Biochemist: The target is a Cupin 2 conserved barrel domain-containing protein from Alphaproteobacteria.

Target sequence: MILDVSGISSDALVKYHKLYSDPDGESHWKIVEVPLEEKSFAPPAKSIEVSRPDAVRQMLFLRLRAGWNEPVHPTPVAQKLICLAGAVRVTTSDGMCQDIGPGDVWHMQDTHGKGHHTVVTSDCDFEAVIIQYD

Starting minibinder sequence: SKAAKARTMRAVDSGLIKQSSKVNDKIDEKWAPLSKREEEAAGGGKLSEAERAQIQAKKNELRKIREAHEKKMNAERAKLVALVDKAFQ

Predicted starting complex, target first:
Amino acid sequence: MILDVSGISSDALVKYHKLYSDPDGESHWKIVEVPLEEKSFAPPAKSIEVSRPDAVRQMLFLRLRAGWNEPVHPTPVAQKLICLAGAVRVTTSDGMCQDIGPGDVWHMQDTHGKGHHTVVTSDCDFEAVIIQYD
Amino acid sequence: SKAAKARTMRAVDSGLIKQSSKVNDKIDEKWAPLSKREEEAAGGGKLSEAERAQIQAKKNELRKIREAHEKKMNAERAKLVALVDKAFQ
Repeated sequence: MILDVSGISSDALVKYHKLYSDPDGESHWKIVEVPLEEKSFAPPAKSIEVSRPDAVRQMLFLRLRAGWNEPVHPTPVAQKLICLAGAVRVTTSDGMCQDIGPGDVWHMQDTHGKGHHTVVTSDCDFEAVIIQYD
Repeated sequence: SKAAKARTMRAVDSGLIKQSSKVNDKIDEKWAPLSKREEEAAGGGKLSEAERAQIQAKKNELRKIREAHEKKMNAERAKLVALVDKAFQ
């Protein structure tokens, strides 16, 4: 496997970071690329590129104060987090770390098993939007 | 700088996650049909003692593969962390 460490791309993919549990209850990170389709949205404006839509049950805003470092836990309900400010380091039970910062989307799906550990690593508070589905 | 070191570690972890995902996806693909057979048996089918033992043996094999994979990924991360630490002293 080739490790790609180039951190800048003019054609950055739309993606999110998925945190999931395998059948043994071990949590893992995975990068998921989001397919987009061209669609006419508001003629005469040019077409836009959109993903398949998802129905949303609710959304809410979340804040974790700087210094947040709480025990390992699984996610209580599957949801996506969109980071607005600050940063967290999230360690899965397999030992991998993923940083989540402004512009990152984190799909939390380890609803059972060993869970993950979240630490606010920024000097400022971590602030995000949570999207919950049915 | 502190920021440059953090960006480097982010890239390292992203790459390790991609590598790890490939192996875990293969394991999950092999695990899924074993669990499906067990579910079908619970729903009214029968699972012979021999078939049950075979499923468990295959699951144990997959657990060992995952454990070895995790050990390898942790060792690779430790090496990369040491290199990054040295480069940004």

Structural biologist: Every structure and binding outcome here is predicted by a model rather than measured.

Biochemist: The first design is A11R+Q19E+S21A, in binder helix 1. S21 hydrogen-bonds to the backbone of target W29, while A11 and Q19 have no lasting contact. Do these mutations make the binder stickier?

Structural biologist: No, it is predicted to be far less sticky, so the starting design remains the current lead. The model cannot place the variant reliably. Losing the serine hydroxyl might matter, but the mutations cannot be judged separately.

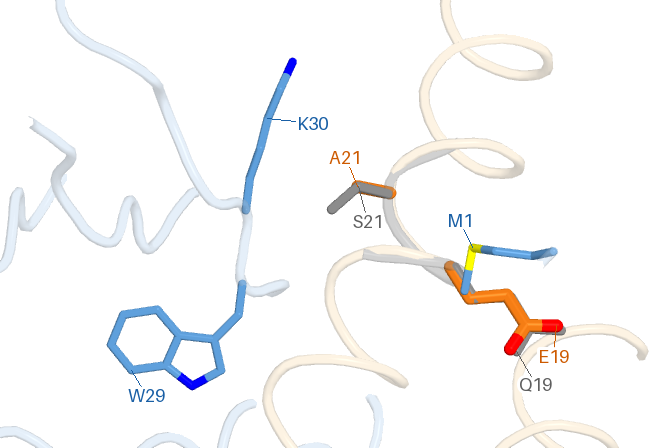
S21A and Q19E are overlaid on the earlier pose near target M1, W29 and K30, with old side chains gray, new ones orange and target residues blue. Only one of the repeated predictions is pictured each time, with dashes for its possible hydrogen bonds; the text follows the consensus of the predictions, so the two can differ.

Biochemist: Binder N24, in helix 1, rests against target H28 and hydrogen-bonds to it. Weaker or stronger with N24R?

Structural biologist: Much stronger in the prediction, making this the current lead. The arginine still lies against target H28 and hydrogen-bonds to Y20. Its reach and positive charge may suit this acidic neighborhood.

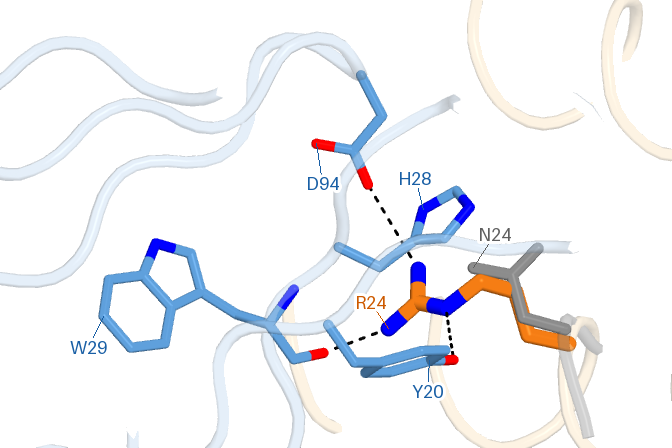
N24R is shown with target Y20, H28, W29 and D94.

Biochemist: Binder I17, also in helix 1, sits against target W29 and Q98. Is I17L harmful or helpful?

Structural biologist: Very harmful, the model suggests, so isoleucine stays. No dependable bound arrangement emerges. Leucine is similarly hydrophobic but branches farther from the backbone, so shape probably matters here.

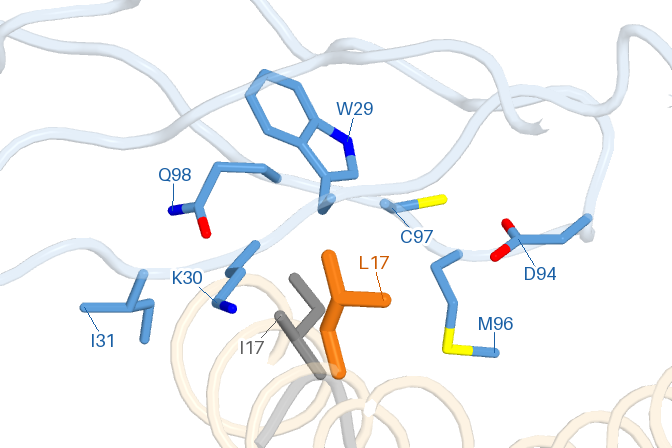
I17L is overlaid on the earlier pose near target W29, I31, M96 and Q98.

Biochemist: Binder E70, in helix 2, presses against the similarly negative target E26 and D94, while A11 has no regular partner. Is A11R+E70K a better binder than the current lead?

Structural biologist: Yes, it is predicted to be better, and both mutations carry forward. K70 keeps that packing and forms a salt bridge with target E26, while R11 stays unengaged. Charge reversal is the likely benefit, although K70 is near target K114 and binder E67 now sits near target E26.

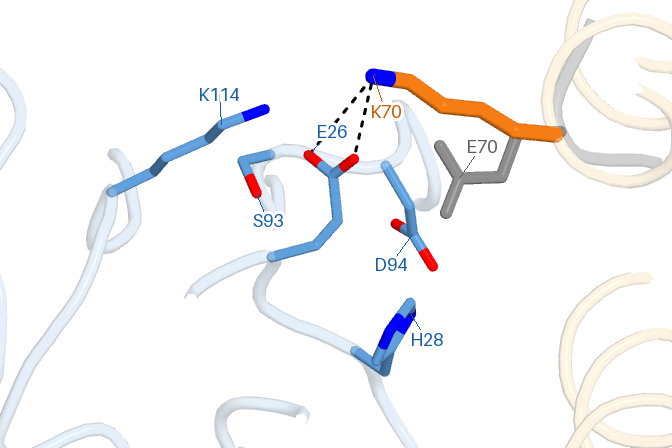
E70K is shown with target E26, D94 and K114.

Biochemist: Next is S14E+R24N+N74V. Binder S14 grazes target I31, and binder N74 grazes target D94, G95 and M96. Binder R24 now packs and hydrogen-bonds with target H28 and pairs with D94. Is this design stickier?

Structural biologist: Yes, stickier by prediction, and it becomes the current lead. E14 forms a salt bridge with target K15, lies against I31 and hydrogen-bonds to Q98. The restored N24 keeps the contacts with target H28, and V74 remains peripheral. Binder S21 trades its bond to target W29 for packing against K30, and binder R66 loses a salt bridge to target D24. E14 plausibly drives the gain, so this does not show that asparagine beats arginine at 24.

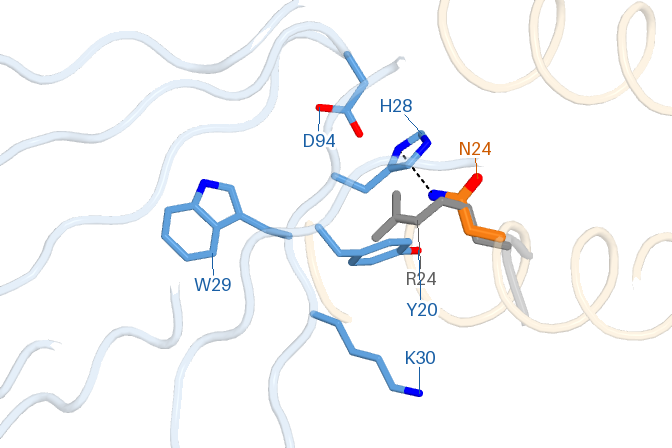
R24N is shown with target Y20, H28 and D94.

Biochemist: Binder K18 leans on target I31, binder S21 on target K30, and binder H69 has no stable contact. Weaker or stronger with K18E+S21A+H69N?

Structural biologist: Neither, as computed, so the current lead stands. E18 and A21 pack as before, and N69 stays unengaged. Neither the positive charge at 18 nor the hydroxyl at 21 seems essential in this background.

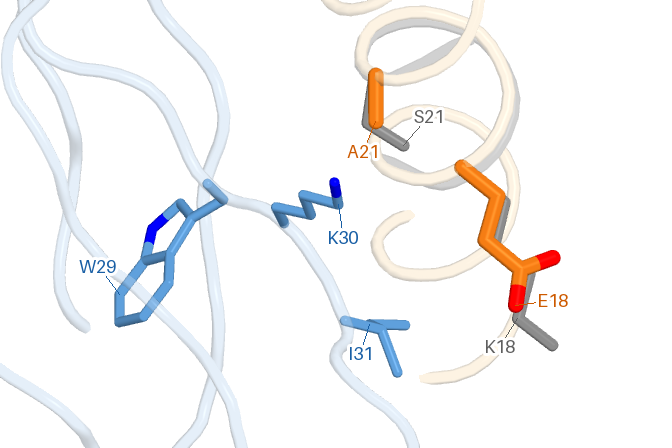
S21A and K18E are shown with target W29, K30 and I31.

Biochemist: Binder D28, in helix 1, only brushes target Y20. Is D28F harmful or helpful?

Structural biologist: Neither, apparently: predicted binding is about the same, and D28 stays. The ring settles against target Y20, D22, P23 and H28, while binder W31 and R66 gain contact with target D24. The contacts do not explain why this extra packing brings no benefit.

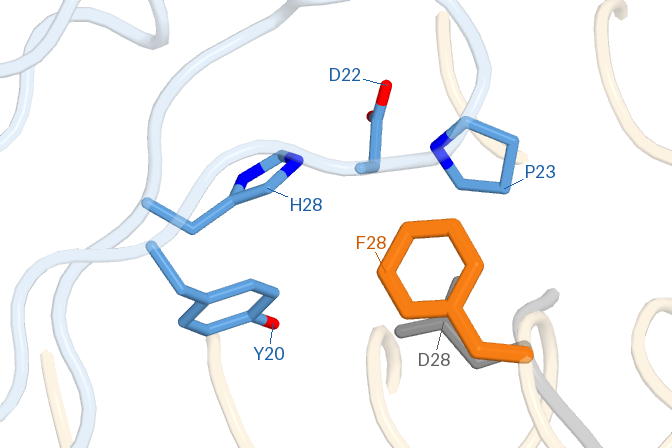
D28F is shown with target Y20, D22, P23 and H28.

Biochemist: Binder E14 engages target K15, I31 and Q98, binder D25 pairs with target K30, and binder R77, in helix 2, lies on target M96 and C97. Is E14L+D25G+R77F a better binder than the current lead?

Structural biologist: No, it is predicted to be far poorer. L14 and F77 only skim the target, and G25 has no lasting contact. Losing the salt bridges to the target lysines probably hurts, and glycine may weaken the helix, but no mutation is isolated.

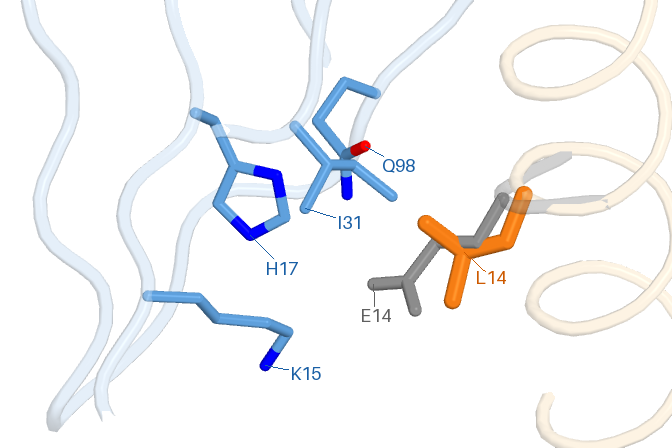
E14L is shown with target K15, H17, I31 and Q98.

Biochemist: Binder R10, in helix 1, forms a salt bridge with target D104, and binder R77 covers target M96 and C97. Does R10K+R77W make the binder stickier?

Structural biologist: No, it is modelled as less sticky. K10 still pairs with target D104, but W77 leaves the old packing site and merely grazes target R89. Binder E14 also loses its hydrogen bond to target Q98. The bulky ring may fit poorly, though lysine could share the blame.

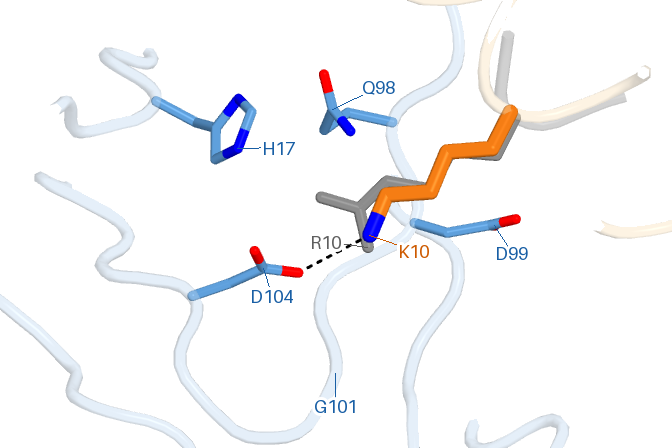
R10K is shown with target Q98, D99 and D104.

Biochemist: Binder S1, at the chain's tip, and Q56, in helix 2, make no sustained target contact. Weaker or stronger with S1N+Q56K?

Structural biologist: Neither, by prediction, and the current lead is unchanged. The replacements also stay off the target, which probably explains it.

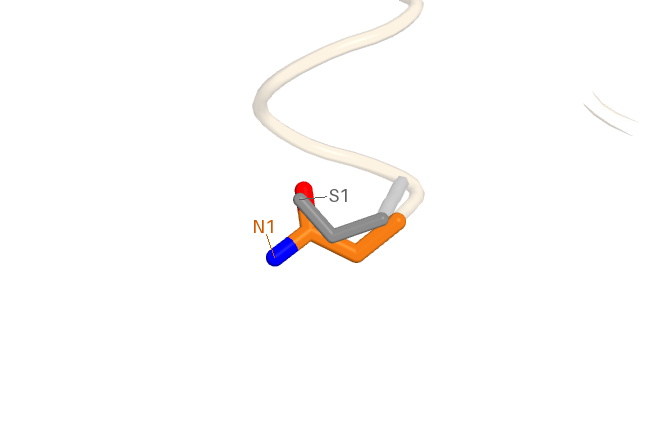
S1N is shown with no target residue close enough to draw.

Biochemist: In the current lead, I17 nestles among target W29, K30, I31 and Q98. Is I17K harmful or helpful?

Structural biologist: Very harmful, according to the model. Lysine keeps much of the packing and hydrogen-bonds to target H17 and Q98. However, binder R10 loses target D104, and binder E14 loses its hold on target I31 and Q98. Accommodating a charge in this largely hydrophobic spot seems to disturb the neighbors.

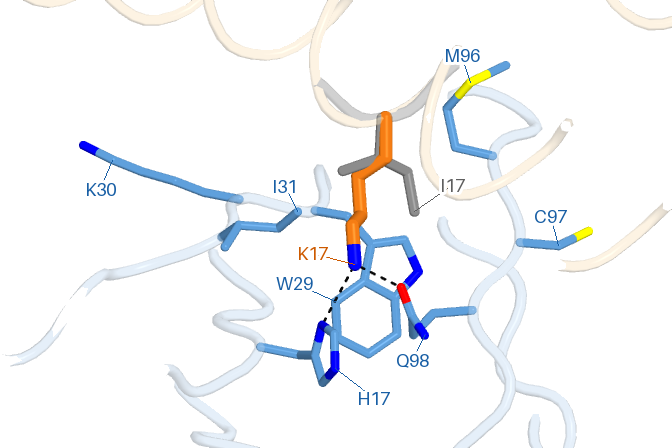
I17K is shown with target H17, W29, I31 and Q98.

Biochemist: Binder L16 lightly touches target M96, while binder D25 and R77 meet target K30 and the M96–C97 stretch, respectively. Is L16I+D25A+R77E a better binder than the current lead?

Structural biologist: No, it is expected to be far poorer, and its placement on the target is uncertain. Alanine cannot form the salt bridge, and glutamate may replace arginine's packing badly. Either could contribute, as could I16.

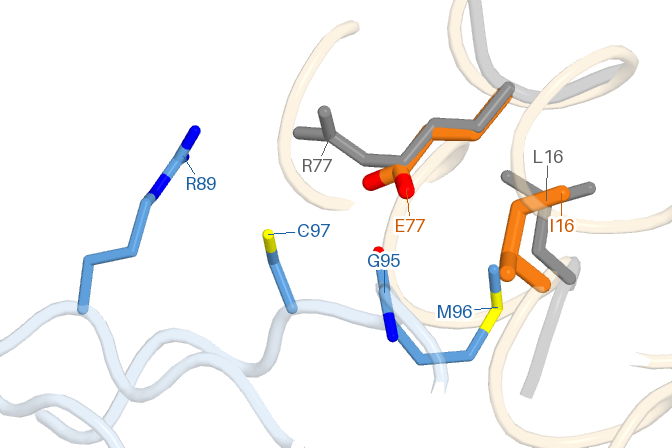
R77E and L16I are overlaid on the earlier pose near target R89, M96 and C97.

Biochemist: Binder E76, in helix 2, has no consistent target partner. Does E76L make the binder stickier?

Structural biologist: No, about equally sticky in the model, so E76 stays. Leucine finds no partner either. Binder R77 slips off target M96, suggesting that this particular contact is dispensable.

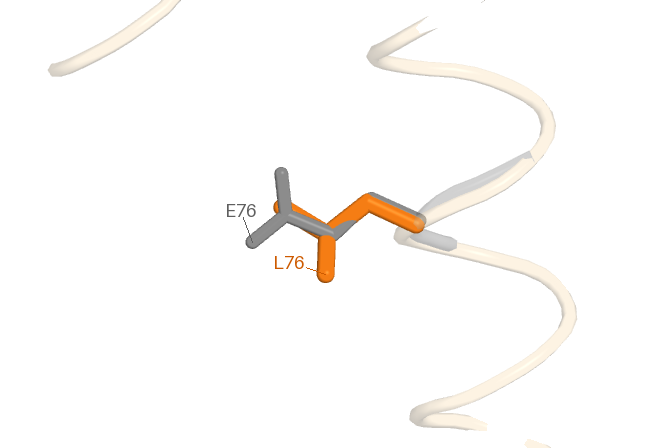
E76L is shown with no target residue close enough to draw.

Biochemist: In binder helix 2, R66 packs and forms a salt bridge with target D22, and binder M73 rests on target M96. Weaker or stronger with R66L+M73W?

Structural biologist: Weaker, as predicted. L66 only brushes target D22 and H28, while W73 still rests on target M96. The lost charge pair is the likelier cause, although tryptophan's bulk cannot be ruled out.

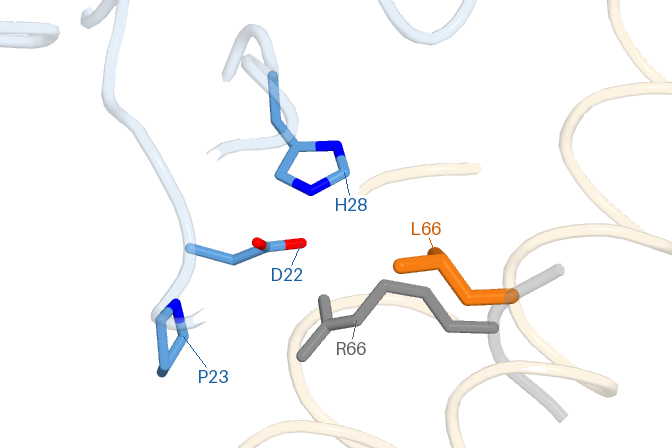
R66L is shown with target D22, P23 and H28.

Biochemist: Binder I17 contacts target W29 through I31 and Q98, and binder D25 pairs with target K30. Is I17K+D25M harmful or helpful?

Structural biologist: Very harmful to predicted binding. K17 again hydrogen-bonds to target H17 and Q98, and M25 scarcely meets target K30. Binder R10 and E14 lose their salt bridges. Since I17K alone is already very costly, methionine's share is unclear.

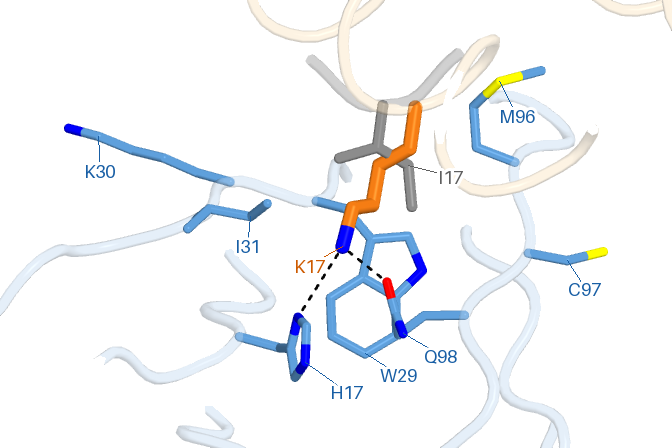
I17K is shown with target H17, W29, K30 and Q98.

Biochemist: Binder R63, in helix 2, packs and pairs with target D24. Binder K70 lies against target E26 and D94, pairing with E26 and hydrogen-bonding to the S93 backbone. Is R63N+K70Y a better binder than the current lead?

Structural biologist: No, it is computed to be far poorer. N63 hydrogen-bonds to target D24 and Y70 keeps the packing, but neither offers a positive charge. This acidic patch appears to need more than neutral contact.

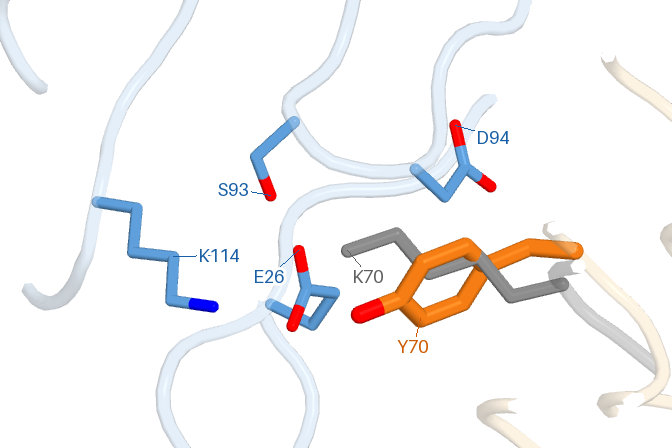
K70Y is shown with target E26, S93, D94 and K114.

Biochemist: Along binder helix 1, R10 pairs with target D104, while binder D13 and W31 rest on target C97 and P23, respectively. Does R10N+D13L+W31L make the binder stickier?

Structural biologist: No, far less sticky in the prediction. N10 only grazes target Q98, L13 has no lasting contact, and L31 hardly reaches target P23. The helix probably loses its grip at both ends of the interface.

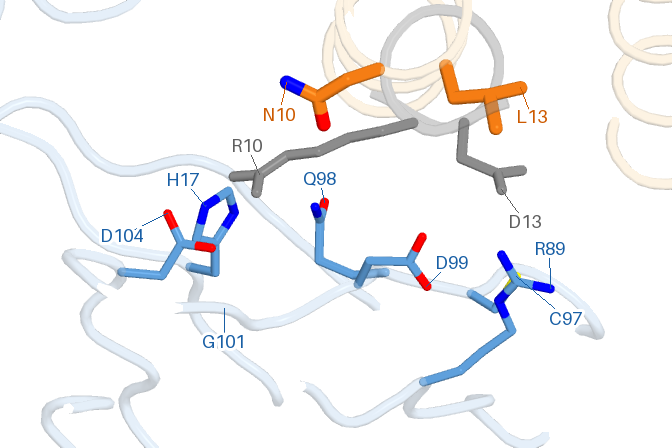
R10N and D13L are shown with target C97, Q98 and D104.

Biochemist: Binder R10 pairs with target D104, binder N24 bonds to target H28, and binder K70 engages target E26, S93 and D94. Weaker or stronger with R10H+N24S+K70N?

Structural biologist: Much weaker, as modelled. Only glancing contacts remain at these positions: H10 with target Q98 and D99, S24 with target Y20, and N70 with target E26, H28 and D94. Shorter, largely neutral side chains likely lack the necessary reach and charge.

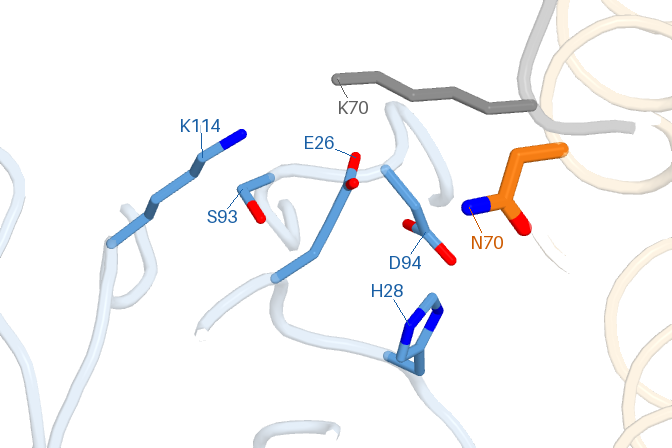
K70N is shown with target E26, H28, S93 and D94.

Biochemist: Binder E29, in helix 1, has no persistent target contact. Is E29K harmful or helpful?

Structural biologist: Neither, the prediction suggests, so it is not kept. Lysine also stays clear of the target, so charge here seems to matter little.

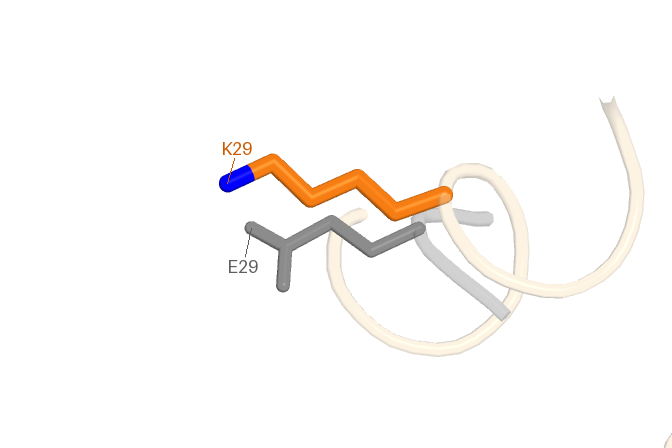
E29K is shown with no target residue close enough to draw.

Biochemist: Which design comes out best overall?

Structural biologist: The one carrying A11R+S14E+E70K+N74V relative to the start. It is predicted to bind far better than the starting design, with a confidently modelled interface.

Its sequence is: SKAAKARTMRRVDEGLIKQSSKVNDKIDEKWAPLSKREEEAAGGGKLSEAERAQIQAKKNELRKIREAHKKKMVAERAKLVALVDKAFQ

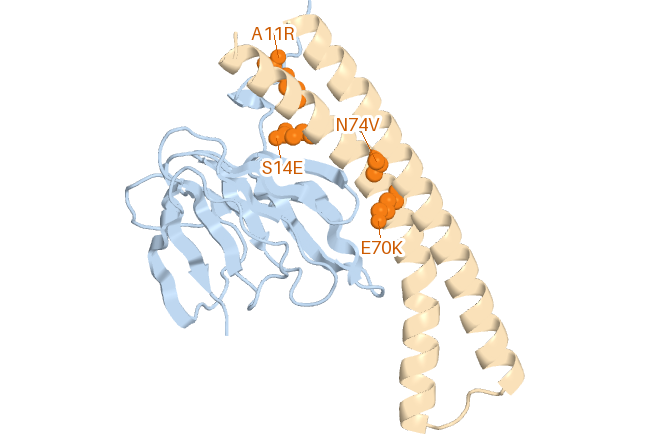
The whole final complex is shown with the target pale blue, the binder pale orange and side chains that differ from the start as orange spheres.

Biochemist: What does this target want from a binder?

Structural biologist: The predictions favor a well-fitted hydrophobic anchor flanked by complementary charges. The clearest case is isoleucine at binder position 17, against target W29, K30, I31 and Q98, where leucine and lysine each do much worse.

They favor long positive side chains at binder 10, 63, 66 and 70, facing target D104, D24, D22 and E26, respectively, and acidic ones at binder 14 and 25, facing target K15 and K30. Binder W31 on target P23 and binder R77 near target C97 also look worth keeping. These preferences come from combined mutations, so their individual weights are uncertain. At binder 24, beside target H28, arginine gives a large predicted gain on its own, though the best design has asparagine.

The predictions argue against reshaping or charging the anchor, removing salt bridges, or placing an acid at binder 70. They show little to gain from an aromatic ring at binder 28, or from changing positions off the interface, such as 1, 29, 56 and 76.